The target is somatic embryogenesis receptor kinase 1 from Pentapetalae.

Target sequence: MIYCSCVFINTVCDNKERNFHTNCRELYKNNIVGKIPKELGNLGKLISMDLYGNKFQGKIPESFANLKSLRFLRLNDNKLTGSIPREFATLSDLKVFDISNNDLCGTIPVDGPFGMFPMESFANNNRLNGPELKGLVAYEFGC

Starting minibinder sequence: NKEERKEVLKTMRSMFKAEVKILRKDGLSQKEVRKEMRIAAKAFAKVMGKEYKPAFLKIVEEIL

A model of the two together, with the target as the first chain:
């Protein structure tokens, strides 16, 4: 069974084998509102979570740390708040990460894949305070 | 709980609306869109909680 890489298509593929030409859809840039559902962290085979360019509010779900196969996580250009889930540092396959242009706060993980992401991935989050300074400030400082 | 359910339905309605728009833009007929969206609603109910299945199917019919 071929691994589906889109949030919407991955949900459908997990139930049945399907013709994927018309079912592989990206949800980015679609004016979607509401909070990102934490249950999307149950999509354990997901390789790509691209929800950028919407109007999502609320926190990035901590449950996304359960997506151990995740390689691409783009949540930029939304209205997301709260801190970056600290456990995202355990997503060892994560290669592309973008949370820019939100209202995130706290500090940036320094472990795991986070040493490789460009500064632009974190840009334009006015309350995000840069790399975690372990033992000096709380992880969620400025939240 | 009731507030959590309300928030899930708000988000899922928005996601389903976006998908219908995408399917129509890709040239699917009304019959094809309905078929795909009913499949999607059932699949998401399996992920979100099976008790959501009637509500998700209702949302799909309201959007179409």
């Amino acid at each position: 069974m071929i691994y589906c890489s889109c949030v919407f298509i991955n949900t459908v593929c997990d139930n049945k084998e399907r013709n994927f030409h018309t079912n592989c859809r990206e949800l980015y840039k679609n004016n979607i509102v509401g909070k990102i559902p934490k249950e999307l962290g149950n999509l354990g085979k997901l390789i790509s979570m691209d929800l950028y360019g919407n109007k999502f509010q609320g926190k990035i779900p901590e449950s996304f740390a359960n997506l151990k196969s995740l390689r691409f996580l783009r949540l930029n250009d939304n209205k997301l708040t709260g801190s970056i889930p600290r456990e995202f540092a355990t997503l060892s396959d994560l290669k592309v990460f973008d949370i820019s242009n939100n209202d995130l706060c706290g500090t940036i993980p320094v472990d795991g894949p986070f040493g490789m992401f460009p500064m632009e991935s974190f840009a334009n989050n006015n309350r995000l305070n840069g790399p975690e300074l372990k033992g000096l400030v709380a992880y969620e400082f400025g939240c | 709980n009731k507030e959590e359910r309300k928030e899930v339905l708000k988000t899922m309605r928005s996601m389903f609306k976006a998908e219908v728009k995408i399917l129509r833009k890709d040239g699917l007929s009304q019959k094809e869109v309905r078929k795909e969206m009913r499949i999607a609603a059932k699949a998401f109910a399996k992920v979100m909680g099976k008790e959501y299945k009637p509500a998700f199917l209702k949302i799909v019919e309201e959007i179409l």

Every structure and outcome described here is a computational prediction, and none comes from a binding experiment.

The first mutant is Q30E, in the binder's second helix, where the glutamine has no consistent contact with the target. It scores above the starting design and becomes the current lead. The glutamate makes no lasting contact either, while binder I22 and D26 lose their hold on target R25, including the D26 salt bridge. These contacts do not explain the gain.

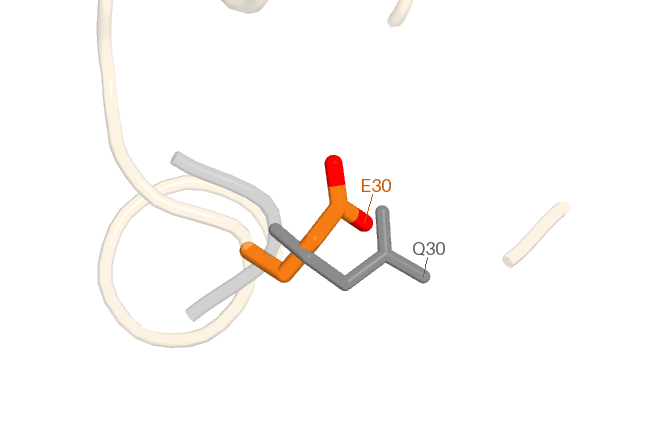
Binder substitution Q30E, with the old side chain gray and the new one orange; target residues, blue in these close-ups, are too distant to appear. Throughout, dashed lines are the polar contacts of just the one model drawn; the text follows the consensus of the predictions, so the two can differ.

D26G removes a first-helix aspartate that, in the current lead, sits near the like-charged target E26. The mutant scores far below the lead. Glycine finds no partner on the target. Relieving a repulsion might seem helpful, but the aspartate may matter more for its ability to pair with target R25, as it does in the starting design.

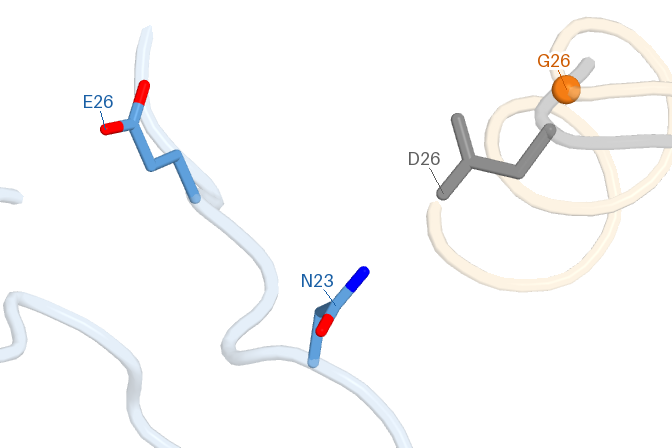
Binder substitution D26G, with target N23 and E26.

E7R reverses the charge of a first-helix glutamate that lies against target K35. This mutant falls far below the current lead, and the prediction cannot place it reliably on the target. A likely cause is that arginine brings positive charge up to a lysine that previously had an acidic neighbor.

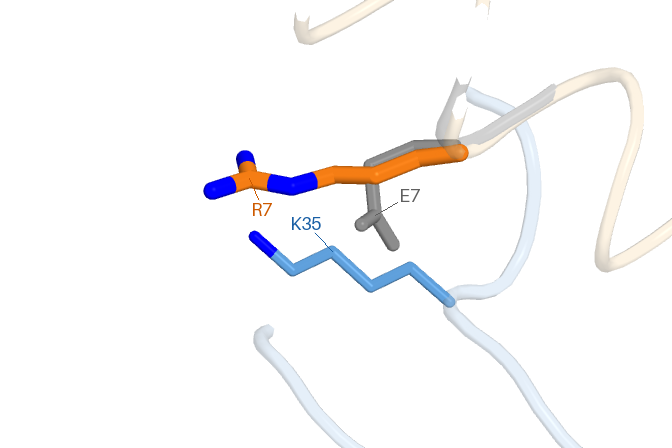
Binder substitution E7R, overlaid on the earlier design's pose, with target K35.

V47I and M48F come together in the second helix, where the valine touches target L43 and the methionine rests against target P37 and E39. The pair scores far below the current lead. No dependable binding arrangement emerges. Both replacements are hydrophobic but bulkier, so crowding is plausible, though either could be responsible.

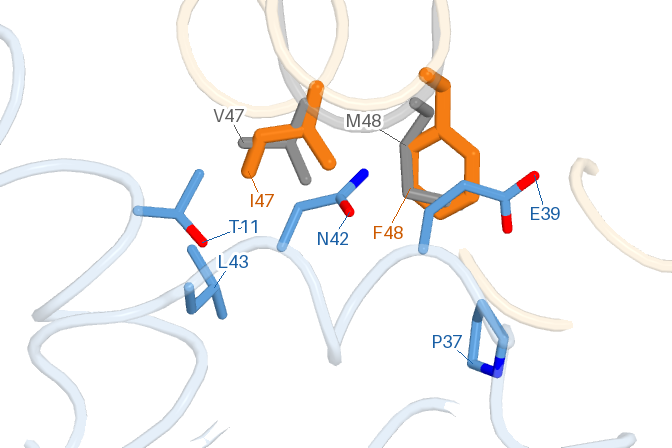
Binder substitutions V47I and M48F, overlaid on the earlier design's pose, with target T11, P37, E39, N42 and L43.

D26N swaps the binder aspartate near target E26 for an uncharged residue of almost the same shape. The score lands far below that of the current lead. Asparagine forms no persistent contact. Since keeping the shape does no more good than removing the side chain, the negative charge itself seems to matter.

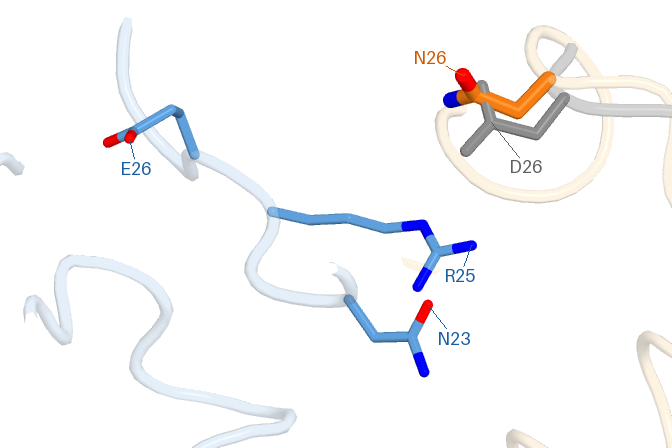
Binder substitution D26N, with target N23, R25 and E26.

The next mutant combines F16R and E36K. Binder F16, in the first helix, meets target F8, and binder E36, in the second, forms a salt bridge with target R18. It scores far below the current lead, and its position on the target is uncertain. Losing an aromatic contact and turning an attraction into a repulsion could each do harm, and their effects cannot be separated here.

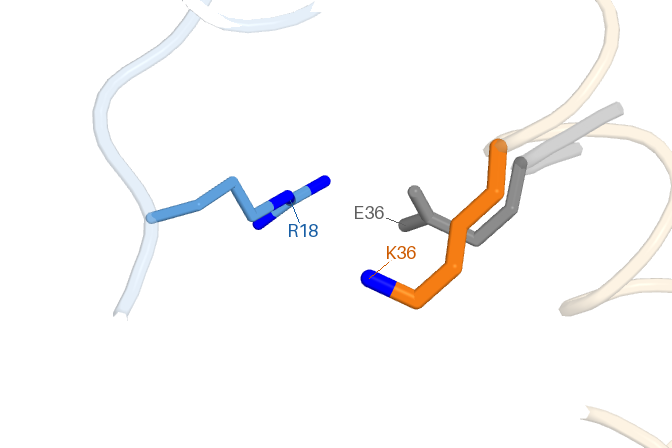
Binder substitution E36K, overlaid on the earlier design's pose, with target R18.

E4L replaces a glutamate near the start of the first helix that is salt-bridged to target K38. Against the current lead, it scores far below. The model no longer settles on a trustworthy complex. Leucine cannot pair with a lysine's charge, which suggests that this bridge helps anchor the end of the helix.

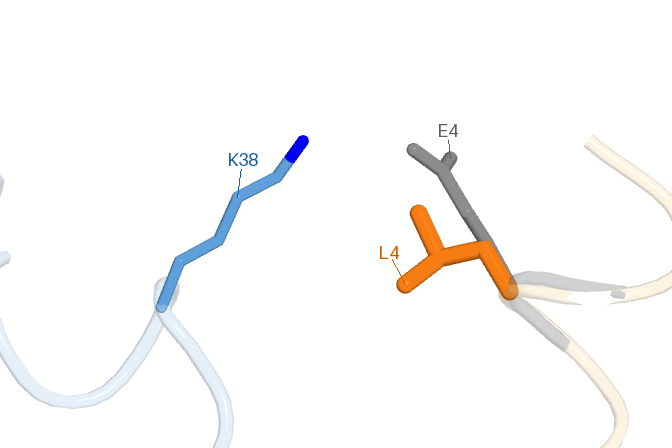
Binder substitution E4L, overlaid on the earlier design's pose, with target K38.

F16E and K46A alter the binder phenylalanine that meets target F8 and a second-helix lysine that only grazes target N15. Together they score far below the current lead. Neither new residue engages the target, and the binder moves: its E19 and A40 leave target F8, and its F44 trades target V7 for I9. Both mutants that put a charge at binder position 16 fare poorly, hinting that it needs to be hydrophobic, although each carries a second substitution.

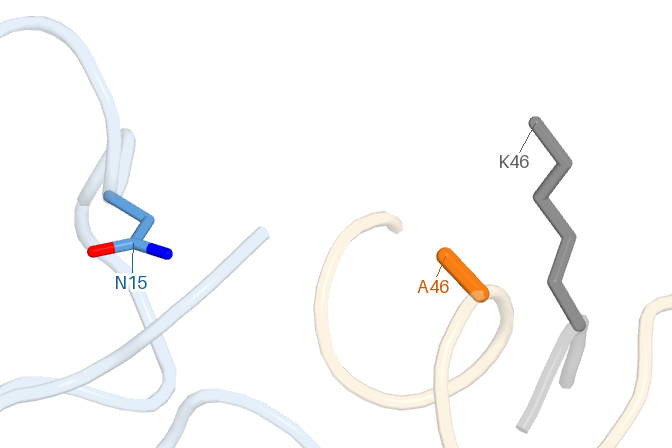
Binder substitution K46A, with target N15.

A18K lengthens a first-helix alanine that nestles against target N30 and I32. The result is a score far below the current lead, with no reliable placement of the binder. The helix probably runs so close to this target loop that a methyl group fits where a long, charged side chain does not.

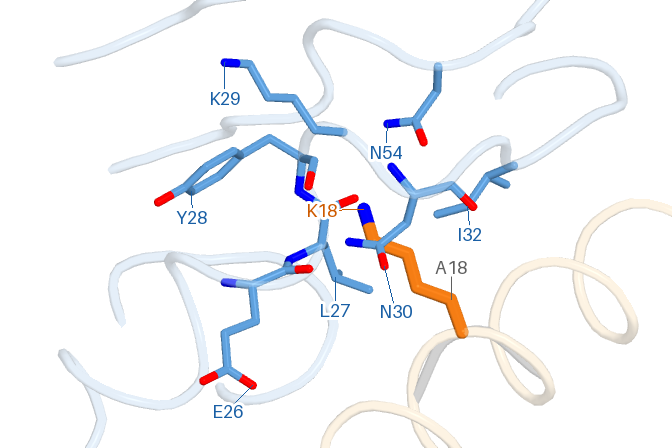
Binder substitution A18K, overlaid on the earlier design's pose, with nearby target residues including L27, N30 and I32.

A43V enlarges a second-helix alanine that sits against target T11. This mutant scores far below the current lead, and how it would dock is unclear. Valine adds little volume, but it branches next to the backbone and suits helices less well than alanine. Either property could upset a close fit against the target's helix.

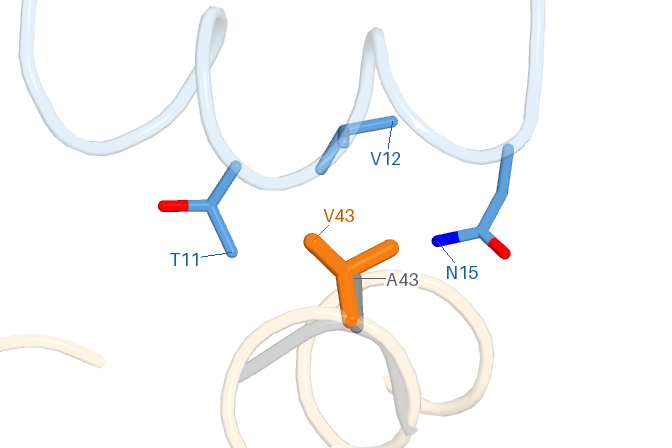
Binder substitution A43V, overlaid on the earlier design's pose, with target T11, V12 and N15.

E19M changes a first-helix glutamate that lies against the ring of target F8. It scores above the current lead and takes its place, with Q30E retained. The methionine reaches target L27, while binder A40 loses touch with target F8 and binder F44 with target V7. A flexible, nonpolar side chain probably suits the surface around target F8 and L27 better than a carboxylate, which is costly to shield from water.

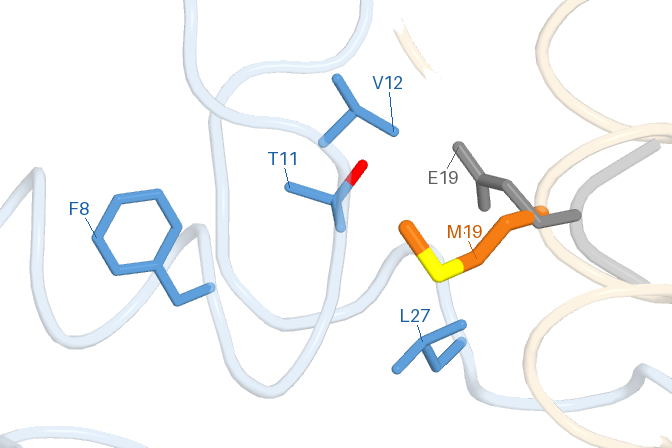
Binder substitution E19M, with target F8, T11, V12 and L27.

D26R and E36M replace acidic residues in the binder's first and second helices, neither of which has a stable target contact in the current lead. The combination scores far below that lead. The arginine finds no partner, the methionine brushes target V12 and N15, and the binder repositions, bringing its M15 onto target F8. The loss fits a need for negative charge at binder position 26, but E36M may contribute too.

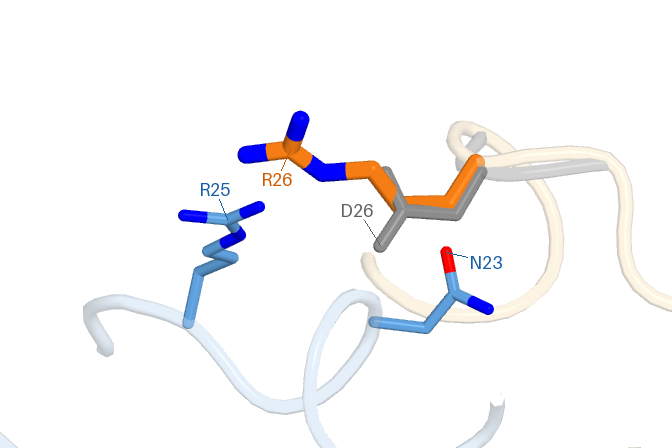
Binder substitution D26R, with the old binder overlaid on the new pose and target N23 and R25 shown.

E7L replaces the binder glutamate that now both lies along target K35 and hydrogen-bonds to its backbone. The mutant scores below the current lead. Leucine keeps the contact with the lysine but loses the hydrogen bond. Nonpolar contact alone thus seems to supply only part of what glutamate offers, and the milder loss than with E7R is consistent with leucine adding no repulsion.

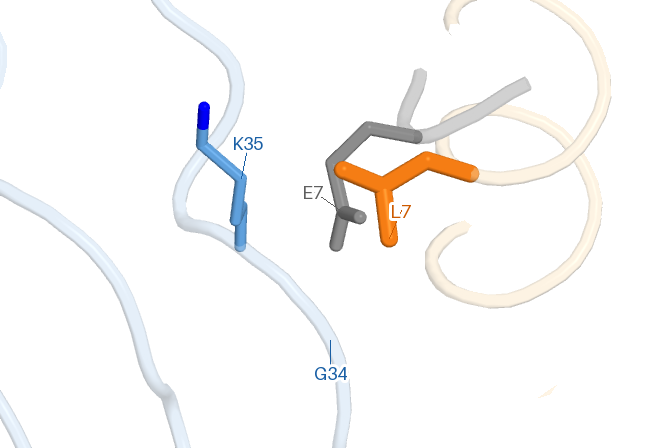
Binder substitution E7L, with target G34 and K35.

P54E changes a proline in the binder's third helix that makes no regular contact with the target. It scores about level with the current lead and is not carried forward. The glutamate also stays clear of the target, although binder F44 regains target V7. The position appears tolerant, probably because it lies outside the interface.

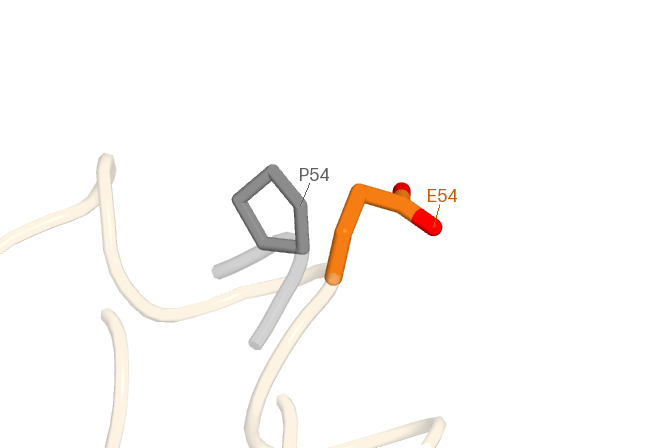
Binder substitution P54E, with no target residue near enough to draw.

E7R is now paired with F44Y. Binder E7 has its contact and backbone hydrogen bond with target K35, whereas F44, in the second helix, has no firm target contact in the current lead. This mutant comes in far below the lead. The binder sits differently, with the arginine against the like-charged target K35 and the tyrosine skimming target V7, F8, L27 and L40. E7R alone caused a large loss earlier, so it may be explanation enough, and the tyrosine's effect remains unknown.

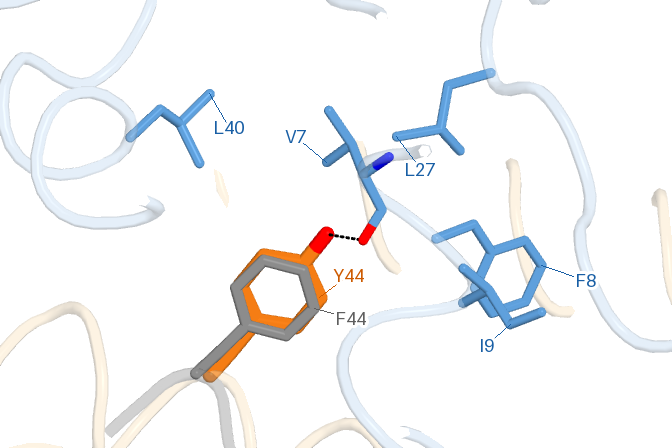
Binder substitution F44Y, with target V7, F8, I9, L27 and L40.

D26Y puts an aromatic ring in place of the binder aspartate, which has no fixed target partner in the current lead. It scores far below the lead. The tyrosine makes no lasting contact, and the binder slides so that its M15 meets target F8. Every replacement tried here removes the negative charge, which may help orient the binder even without a persistent salt bridge.

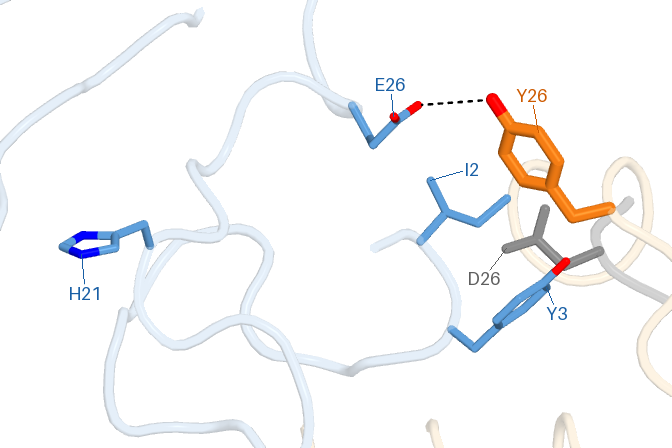
Binder substitution D26Y, with target I2, Y3, H21 and E26.

L28H, in a binder loop, is combined with F44H in the second helix; neither original residue holds a consistent target contact in the current lead. The pair scores below the lead. Binder H28 stays off the target, while H44 hydrogen-bonds to the backbone of target V7 and touches target F8. Binder M48 gains target L40, but binder E7 loses its hydrogen bond to target K35. The added contacts may not repay that loss or the removal of hydrophobic side chains that could support the binder's fold.

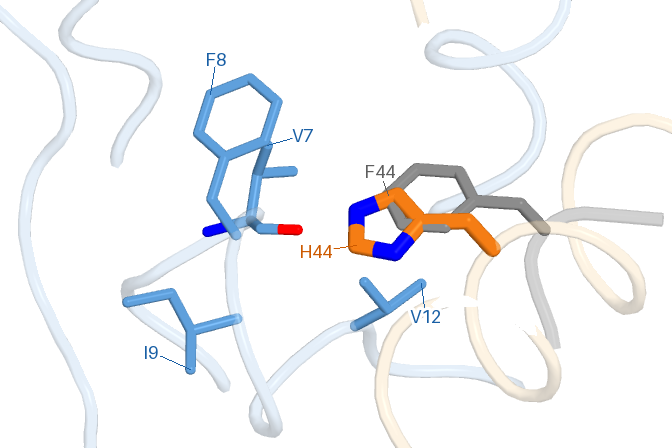
Binder substitution F44H, with target V7, F8, I9 and V12.

K10Y comes together with P54E. The first-helix lysine makes only glancing contact with target V33, G34 and Q57, and the third-helix proline stays away from the target. This mutant scores above the current lead and replaces it. The tyrosine settles against target V33 and G34, while E54 remains out of contact. Binder E7 exchanges its backbone hydrogen bond for a salt bridge with target K35, binder F44 meets target V7, and binder M48 reaches target L40. Because P54E alone made little difference on the same lead, K10Y probably supplies the gain, perhaps because a flat ring can lie closely over a loop where glycine leaves the backbone exposed.

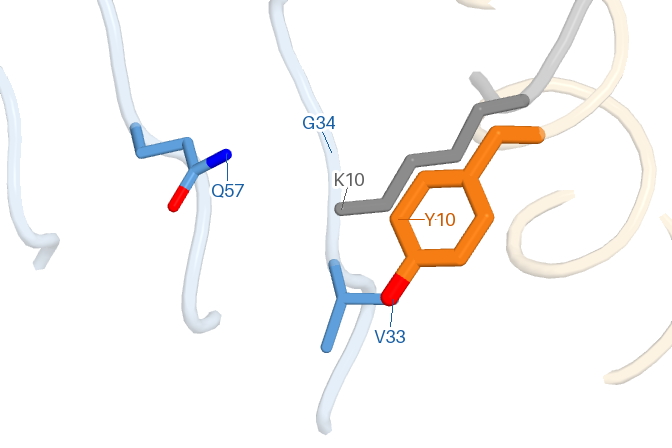
Binder substitution K10Y, with target V33, G34 and Q57.

That mutant is the best design overall. It carries K10Y, E19M, Q30E and P54E, scores far above the starting design, and has a confidently predicted interface.

Final sequence: NKEERKEVLYTMRSMFKAMVKILRKDGLSEKEVRKEMRIAAKAFAKVMGKEYKEAFLKIVEEIL

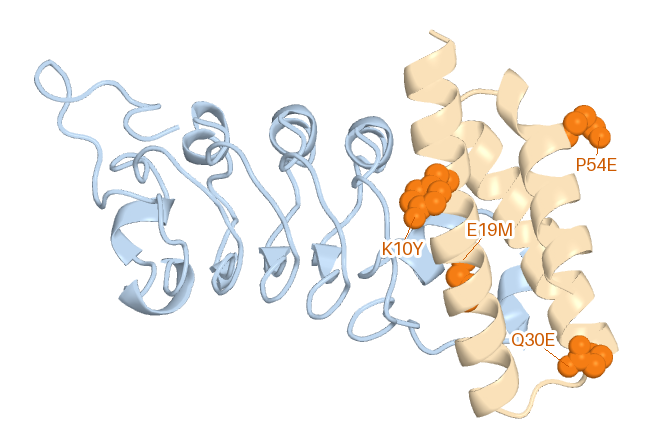
The whole final complex, with the target pale blue, the binder pale orange and side chains that differ from the start as orange spheres.

The predictions favor a binder whose first helix follows the target from K38 back to R25, with acidic residues near both ends. In the final model, binder E4, E7 and D26 form salt bridges with target K38, K35 and R25, respectively, and every mutant that replaces one of them scores lower. Between them, an aromatic ring at binder position 10 appears to suit target V33 and G34. Binder T11 and S14 hydrogen-bond to the backbone of target K35 and V33, and binder M15 lies against target I32, though these binder positions were not varied.

The hydrophobic patch at target F8 and L27 favors methionine over glutamate at binder position 19, with binder L23 also touching F8. In the second helix, binder F44 covers target V7 and T11, binder V47 meets target L43, and binder M48 lies across target P37, E39 and L40. These residues and binder F16 seem best left as they are, although the evidence comes from paired substitutions. Binder positions 18 and 43, facing target N30 and I32 and target T11 and V12, respectively, appear to need something as small as alanine. For stronger predicted binding, avoid added bulk at these close fits, positive charge opposite target K35, and the loss of acidic side chains, even one like binder D26 that can look idle in a given model.